Engineer: The target is a bacterial CheY response receiver associated with MCPs of classes 40H and 40+24H. Its site spans helices and adjoining loops, mixing hydrophobic and charged side chains.

Target sequence: MDVRVMLVDDEAMVRAAVEDMFRVKGGAITTAAGGEDCLAQLEAGFRGVILMDVMMPRMNGWATIREIVRRGLYEGNIIIMLTGIGEPDSQMEGLQEYVSDFLAKPIDPRQLYEAVQHYRLLLAEEAAPHV

Starting minibinder, 92 residues: QEKKKKKRREKRRAIRRLISFLALLLKLRQRAKESDDDGDTEDPEDSLEQFILIVEFVLSDDDDDEEEDEEDEEELAEYKARLRAYKRLVRQ

Co-folded model of the target and the binder:
Amino acid sequence: MDVRVMLVDDEAMVRAAVEDMFRVKGGAITTAAGGEDCLAQLEAGFRGVILMDVMMPRMNGWATIREIVRRGLYEGNIIIMLTGIGEPDSQMEGLQEYVSDFLAKPIDPRQLYEAVQHYRLLLAEEAAPHV
Amino acid sequence: QEKKKKKRREKRRAIRRLISFLALLLKLRQRAKESDDDGDTEDPEDSLEQFILIVEFVLSDDDDDEEEDEEDEEELAEYKARLRAYKRLVRQ
Repeated sequence: MDVRVMLVDDEAMVRAAVEDMFRVKGGAITTAAGGEDCLAQLEAGFRGVILMDVMMPRMNGWATIREIVRRGLYEGNIIIMLTGIGEPDSQMEGLQEYVSDFLAKPIDPRQLYEAVQHYRLLLAEEAAPHV
Repeated sequence: QEKKKKKRREKRRAIRRLISFLALLLKLRQRAKESDDDGDTEDPEDSLEQFILIVEFVLSDDDDDEEEDEEDEEELAEYKARLRAYKRLVRQ
């Protein structure tokens, strides 16, 4: 199944580490360096599981989700938020219905991998052709 | 068999990159601690902790690799030993 995964995170080292994790464990992913990059990839046709970091400069994760919805880019995606301790959640008002899961930092990599694979299967089953 | 060899090669390359990054992060952390100009309130420990957790997961033996040769096992053991040493260093 070719359900794609995108990690949206402004820290290059985090992107590289998670990318390598999935190369080793299976199910290679792509990355976006921030909200603008994420939106550009969605405009270019990306649909799949999106791991969305909250704290990013200029356009944080909640602002990015708001733009995804405003531009009509939400359909076909599953969004998992990556939240840090003490990060404000007031910006998620009205956006919670677009987020399928929350993972607290520091993220347990096994938990992350298993969540991603679970949601890949859910998306794959929604897209499966009828027999 | 070709597919398994390629996966093994990709795994080794990914592990080497991760270990190299960890070594770099530790050098940068050590230099910051030795600075006389007292680094202000910077919290690199959260990023380092996240990175160590990822490396630990990547090095775990729960992969479904059945065709590891003796050279691969030795290299993996070396990286696990390095990780343990790095974790001790971080705890200082």

Analyst: All structures and binding changes here are computed, and none is confirmed by measurement. Each design is compared with the reference, the best so far.

Engineer: Does p.Leu18Val, in binder helix 1, leave binding increased, decreased or unchanged?

Analyst: Increased, by prediction, making this the reference. The shorter valine keeps target Asp20 but leaves target Ala17, which binder Phe21 picks up. Binder Phe21 and Leu24 also reach target Met13, perhaps because the helix settles differently, although binder Ile54 loses some packing.

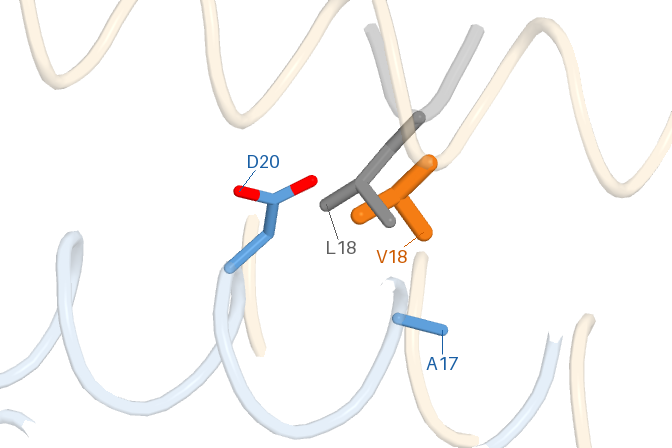
Binder p.Leu18Val, old side chain gray and new orange, with target Ala17 and Asp20 in blue. Each close-up shows one of several predicted models, with close polar atoms joined by dashes; the text goes by what most predictions agree on, which may be fewer bonds.

Engineer: Could p.Lys11Met/p.Leu25Val, in helix 1, cost the binder some grip?

Analyst: Yes, the predicted grip loosens sharply. The original residues rest on target Val24 and Met13, respectively. The variant has no reliable placement, and neither mutation can be singled out.

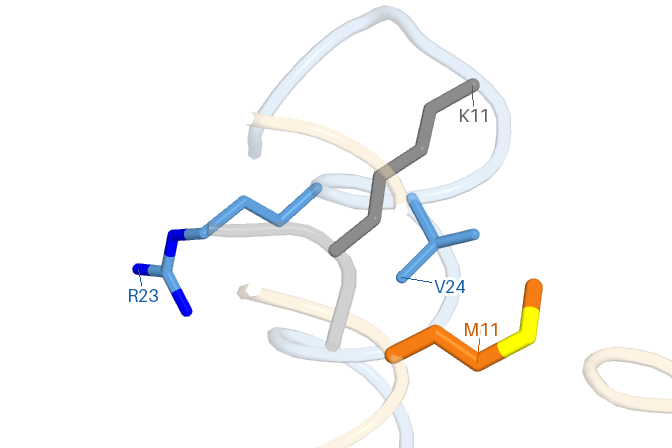
Binder p.Lys11Met with target Arg23 and Val24.

Engineer: Would p.Ile54Leu/p.Val58Glu, in helix 2, make a stronger or weaker binder?

Analyst: Much weaker, as modelled, with no dependable pose. Binder Ile54 only grazes the target, while Val58 lies against target Met21 and Val24. A charge may be poorly suited to that hydrophobic patch.

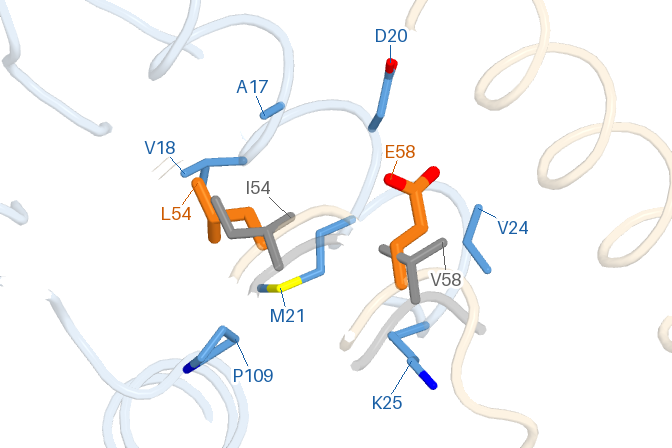
Binder p.Ile54Leu/p.Val58Glu with target Ala17, Met21, Val24 and Pro109.

Engineer: In what direction, if any, would p.Asp43Lys/p.Phe57Trp move binding?

Analyst: Predicted binding stays put. Binder loop position 43 has no lasting contact either way. In helix 2, tryptophan keeps phenylalanine's packing against target Met21, Lys25, Pro109, Arg110 and Tyr113, and its backbone hydrogen bond to Lys25.

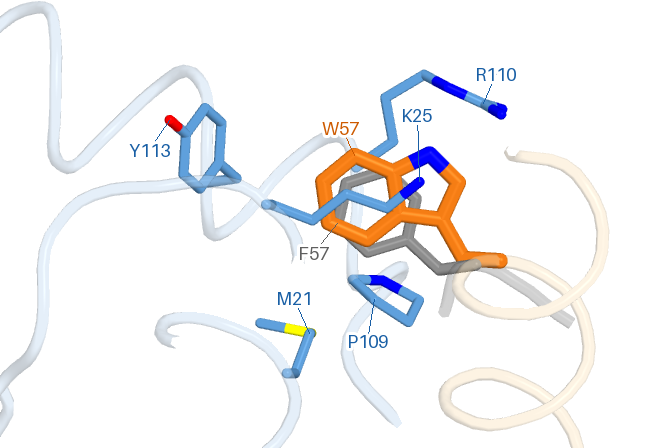
Binder p.Phe57Trp with target Met21, Lys25, Pro109, Arg110 and Tyr113.

Engineer: Is p.Ala14His/p.Arg17His, in helix 1, favourable?

Analyst: No, it is predicted to be strongly unfavourable, leaving the pose uncertain. Both original residues touch target Asp20, the arginine through a salt bridge that mostly neutral histidine probably cannot replace.

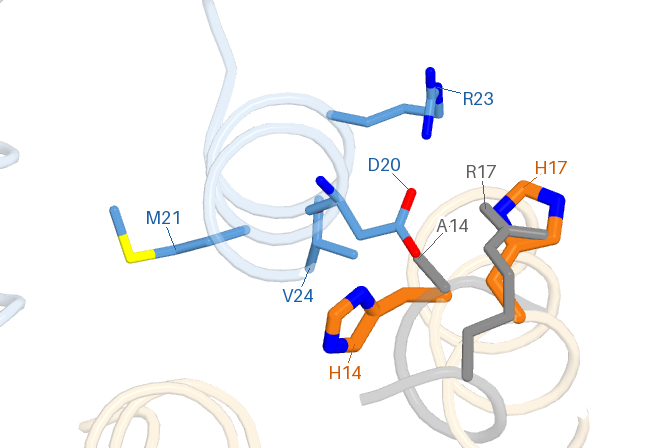
Binder p.Ala14His/p.Arg17His with target Asp20 and Arg23.

Engineer: How would you classify binding after p.Glu10Asp/p.Phe57Trp?

Analyst: Increased in the prediction, so this becomes the reference. In helix 1, binder Asp10 meets target Arg23 and Val24, where glutamate has no stable contact. Tryptophan keeps phenylalanine's partners, and binder Ser47 gains a hydrogen bond to target Glu11. Since the earlier tryptophan design is neutral, the aspartate may matter, but it is not isolated.

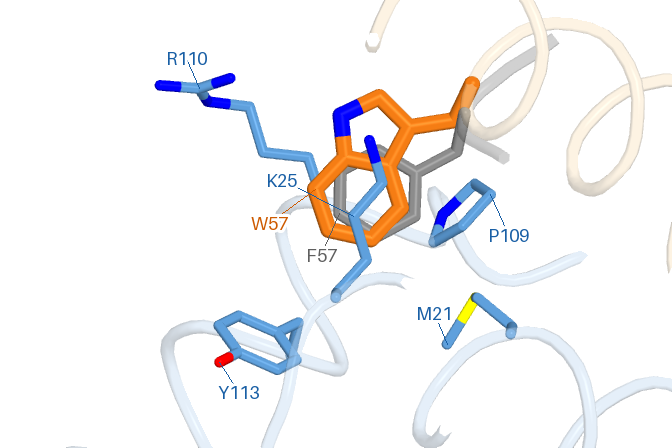
Binder p.Phe57Trp among target Met21, Lys25, Pro109, Arg110 and Tyr113.

Engineer: Could p.Ala14Val loosen the grip?

Analyst: Yes, the computed grip loosens greatly. Both side chains touch target Asp20. Binder Val18 loses target Ala17, but other contacts form, so the contacts do not explain so large a drop.

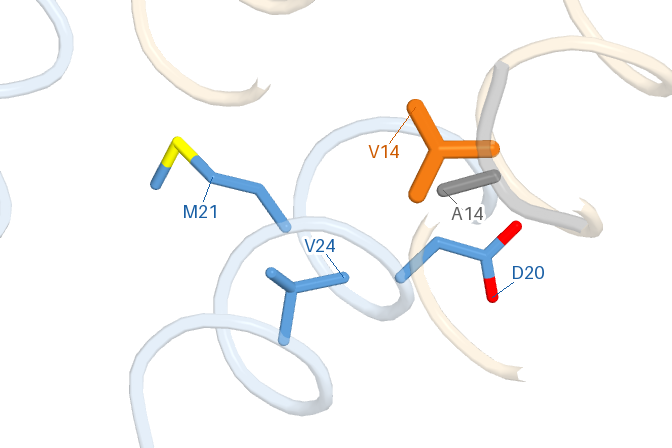
Binder p.Ala14Val with target Asp20, Met21 and Val24.

Engineer: Is the binder stronger or weaker with p.Asp10Glu/p.Phe21Met/p.Leu53Trp?

Analyst: Far weaker, by prediction. Glutamate lets go of target Arg23 and Val24, while methionine keeps phenylalanine's partners. In helix 2, tryptophan adds target Ile107 and Asp108 to leucine's Pro106 and Pro109. Extra contacts need not mean a better fit, though no single cause is clear.

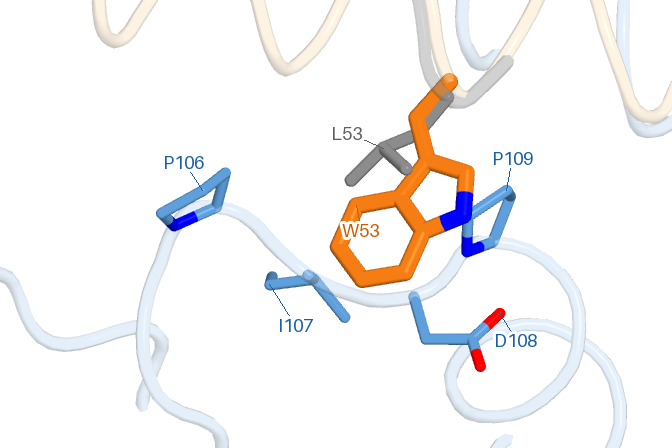
Binder p.Leu53Trp with target Pro106 through Pro109.

Engineer: Which way would p.Arg17Lys/p.Phe21Leu/p.Glu49Leu move binding?

Analyst: Steeply downward, as modelled, without a trustworthy pose. In the reference, the arginine pairs with target Asp20, the phenylalanine covers target Met13, Ala16 and Ala17, and the glutamate touches target Pro106. Losing the broad aromatic face may contribute.

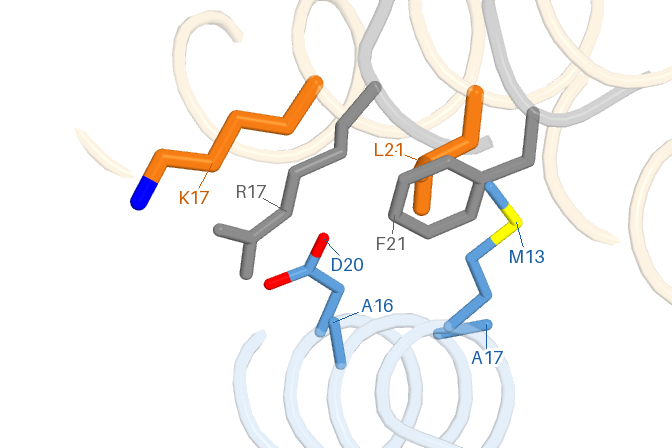
Binder p.Arg17Lys/p.Phe21Leu, laid onto the reference pose, with target Met13, Ala16, Ala17 and Asp20.

Engineer: Does p.Lys11Leu/p.Ala14Lys/p.Ser47Val favour binding?

Analyst: No, the prediction is very unfavourable, with no convincing placement. The original lysine and alanine touch target Val24 and Asp20. Valine cannot supply serine's hydrogen bond to target Glu11, which is one possible cause among several.

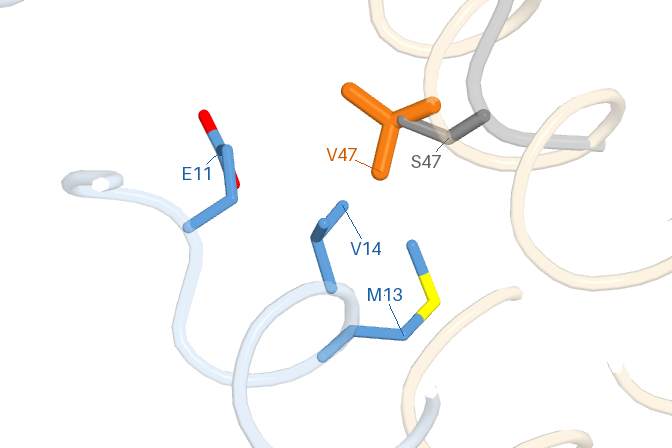
Binder p.Ser47Val with target Glu11, Met13 and Val14.

Engineer: Is binding increased, decreased or unchanged by p.Val58Ile?

Analyst: About unchanged, as computed. Valine rests on target Met21, whereas the larger isoleucine merely brushes Met21, Val24 and Lys25.

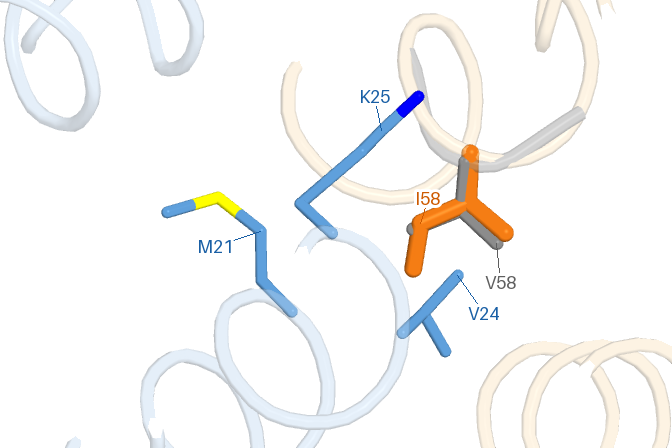
Binder p.Val58Ile with target Met21, Val24 and Lys25.

Engineer: Could p.Gln1Ser/p.Asp46Asn/p.Gln50Leu cost any grip?

Analyst: No, the predicted grip tightens, and this becomes the reference. In helix 2, binder Asn46 settles against target Lys105 and Pro106, where aspartate only skims the proline. Binder Leu50 stays on target Ile107, giving up glutamine's hydrogen bond to that backbone and its Pro106 contact. Binder Ile54 gains target Val18, and binder Ser60 hydrogen-bonds to target Arg110. Position 1 has no steady contact. Helix 2 may sit better, but the credit cannot be divided.

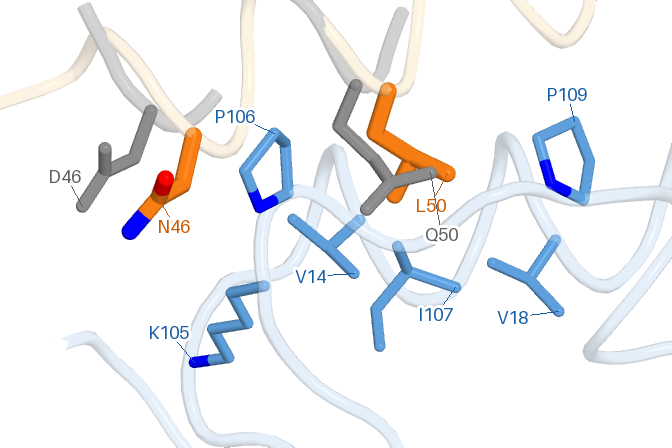
Binder p.Asp46Asn/p.Gln50Leu with target Lys105, Pro106 and Ile107.

Engineer: Would you call p.Arg29Leu/p.Arg31Ala/p.Glu49Ala stronger or weaker?

Analyst: Weaker, by prediction. Neither helix 1 position engages the target before or after, and alanine keeps glutamate's contact with target Pro106. Binder Leu24 loses target Met13, but the cause remains unclear.

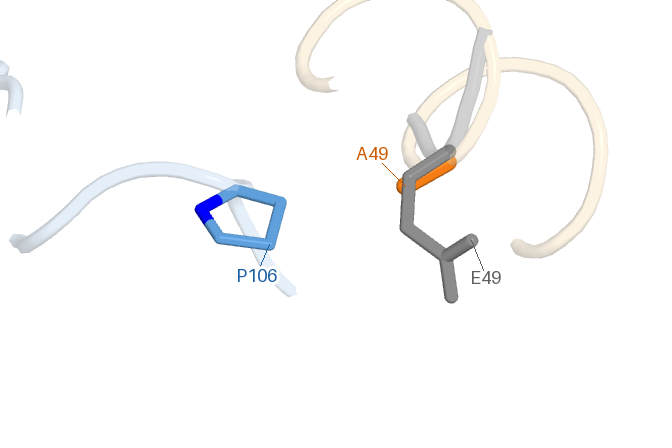
Binder p.Glu49Ala with target Pro106.

Engineer: Where does p.Arg17Lys alone move binding?

Analyst: Modelled binding stays level. Lysine preserves the salt bridge to target Asp20, suggesting that either positive side chain serves, and that this mutation alone does not explain the earlier triple's decline.

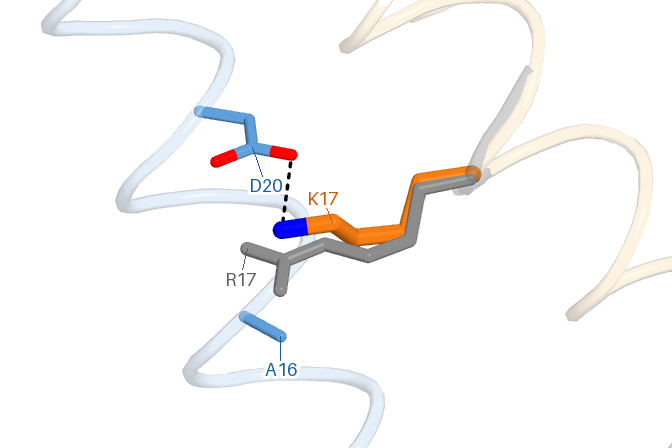
Binder p.Arg17Lys with target Ala16 and Asp20.

Engineer: Is p.Arg16Lys/p.Lys27Gly/p.Leu53Lys a favourable change?

Analyst: It is predicted to be neutral. Binder positions 16 and 27 still make no steady contact. Lys53 touches target Pro109 as leucine does, presumably through its hydrocarbon stem.

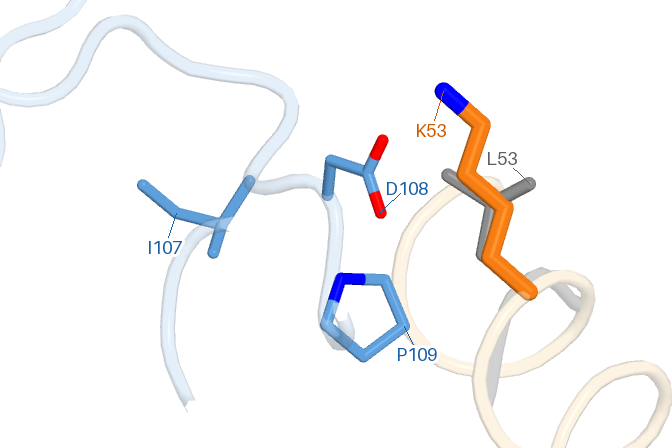
Binder p.Leu53Lys with target Ile107, Asp108 and Pro109.

Engineer: Classify the effect of p.Ala14Val/p.Leu24Ile/p.Leu53Lys.

Analyst: Computed binding is essentially unchanged. The three positions keep target Asp20, Met13 and Pro109, respectively, and valine adds target Val24. Valine's large penalty on the earlier reference therefore seems to depend on context.

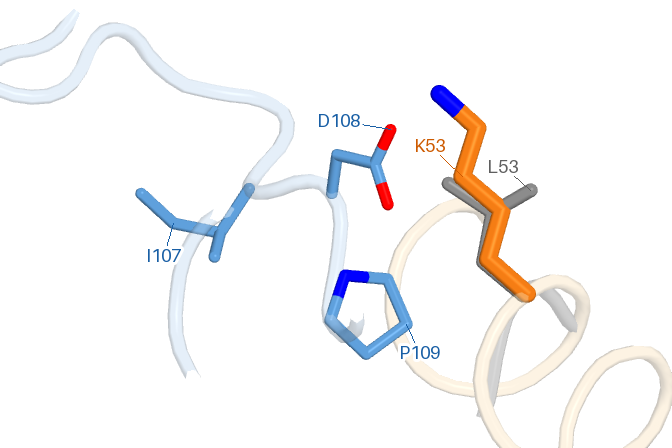
Binder p.Leu53Lys beside target Ile107, Asp108 and Pro109.

Engineer: Could p.Glu42Arg, in a binder loop, weaken the grip?

Analyst: No, the predicted grip stays much as before. Glutamate has no steady partner, while arginine forms salt bridges with target Asp10 and Glu11. The cost of shedding water may offset their attraction.

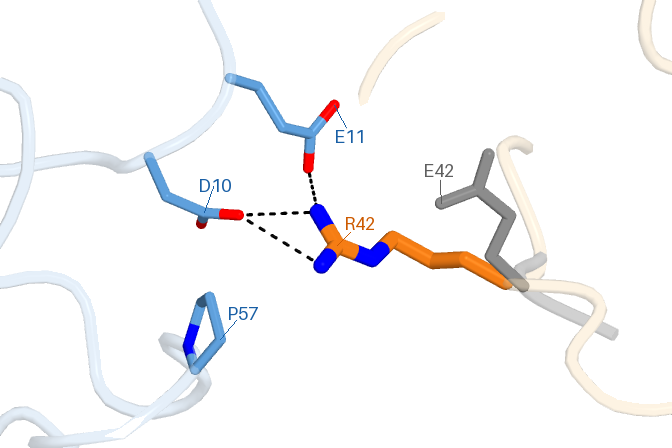
Binder p.Glu42Arg with target Asp10, Glu11 and Pro57.

Engineer: Does p.Ser47Ile/p.Glu68Gly give a stronger or weaker binder?

Analyst: Neither; it is modelled as comparable. Isoleucine trades serine's hydrogen bond to target Glu11 for packing against target Val14, possibly an even exchange. Binder loop position 68 remains unengaged.

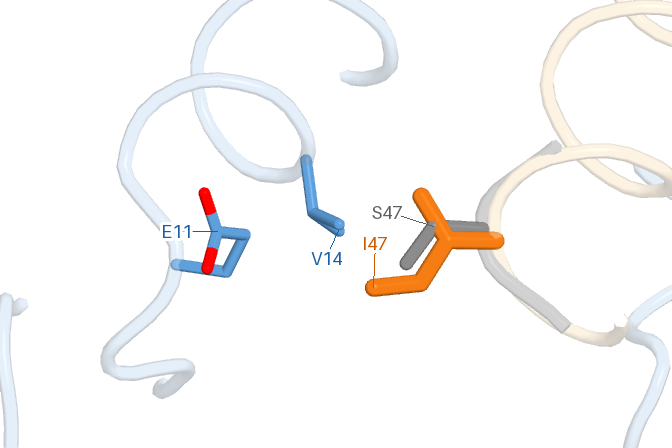
Binder p.Ser47Ile with target Glu11 and Val14.

Engineer: In what direction would p.Glu42Arg/p.Asp72Glu shift binding?

Analyst: No real shift is predicted. Arginine again gains a salt bridge to target Glu11 without evident benefit, and position 72, in binder helix 3, finds no steady partner either way.

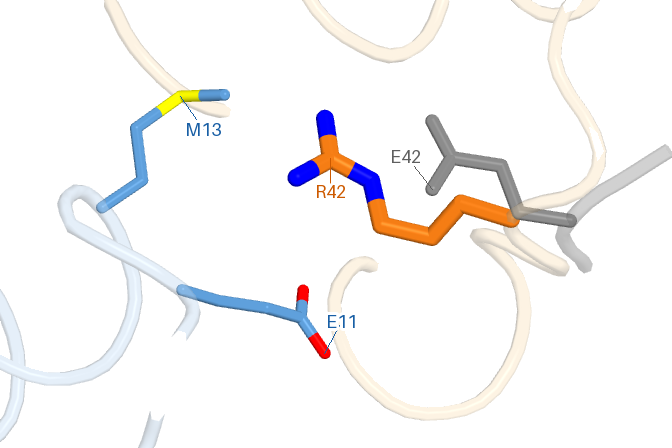
Binder p.Glu42Arg with target Glu11 and Met13.

Engineer: Which design is best overall?

Analyst: The one carrying p.Gln1Ser/p.Glu10Asp/p.Leu18Val/p.Asp46Asn/p.Gln50Leu/p.Phe57Trp. It is predicted to bind far better than the start, with a confidently modelled interface.

Final sequence: SEKKKKKRRDKRRAIRRVISFLALLLKLRQRAKESDDDGDTEDPENSLELFILIVEWVLSDDDDDEEEDEEDEEELAEYKARLRAYKRLVRQ

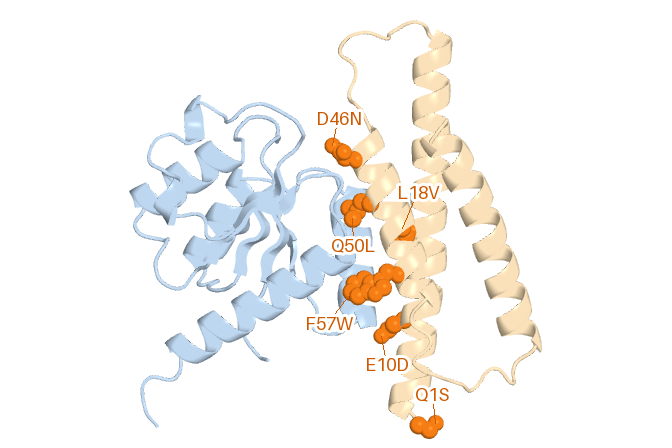
The final complex, target pale blue and binder pale orange, with side chains that differ from the start as orange spheres.

Engineer: What does this target want from a binder?

Analyst: The predictions favour two helices presenting a hydrophobic centre with polar edges. On helix 1, that means compact Val18, aromatic Phe21 and aliphatic Leu24 over target Met13, Ala16 and Ala17. Beside them belong a short acid at position 10, near target Arg23, and a positive charge at 17 for target Asp20.

On helix 2, hydrophobic Leu50, Phe51 and Ile54 cover target Ile107, Val14, Val18 and Met21, and an aromatic ring at 57 reaches target Pro109 and Tyr113. Polar Asn46 and Ser60 meet target Lys105 and Arg110, while positions 47 and 53 tolerate some variety.

The predictions argue for caution about enlarging binder Ala14, replacing Lys11 or Phe21, removing the charge at 17 or putting an acid at 58, although most of that evidence comes from combined mutations. Extra salt bridges from loop position 42 bring no expected gain.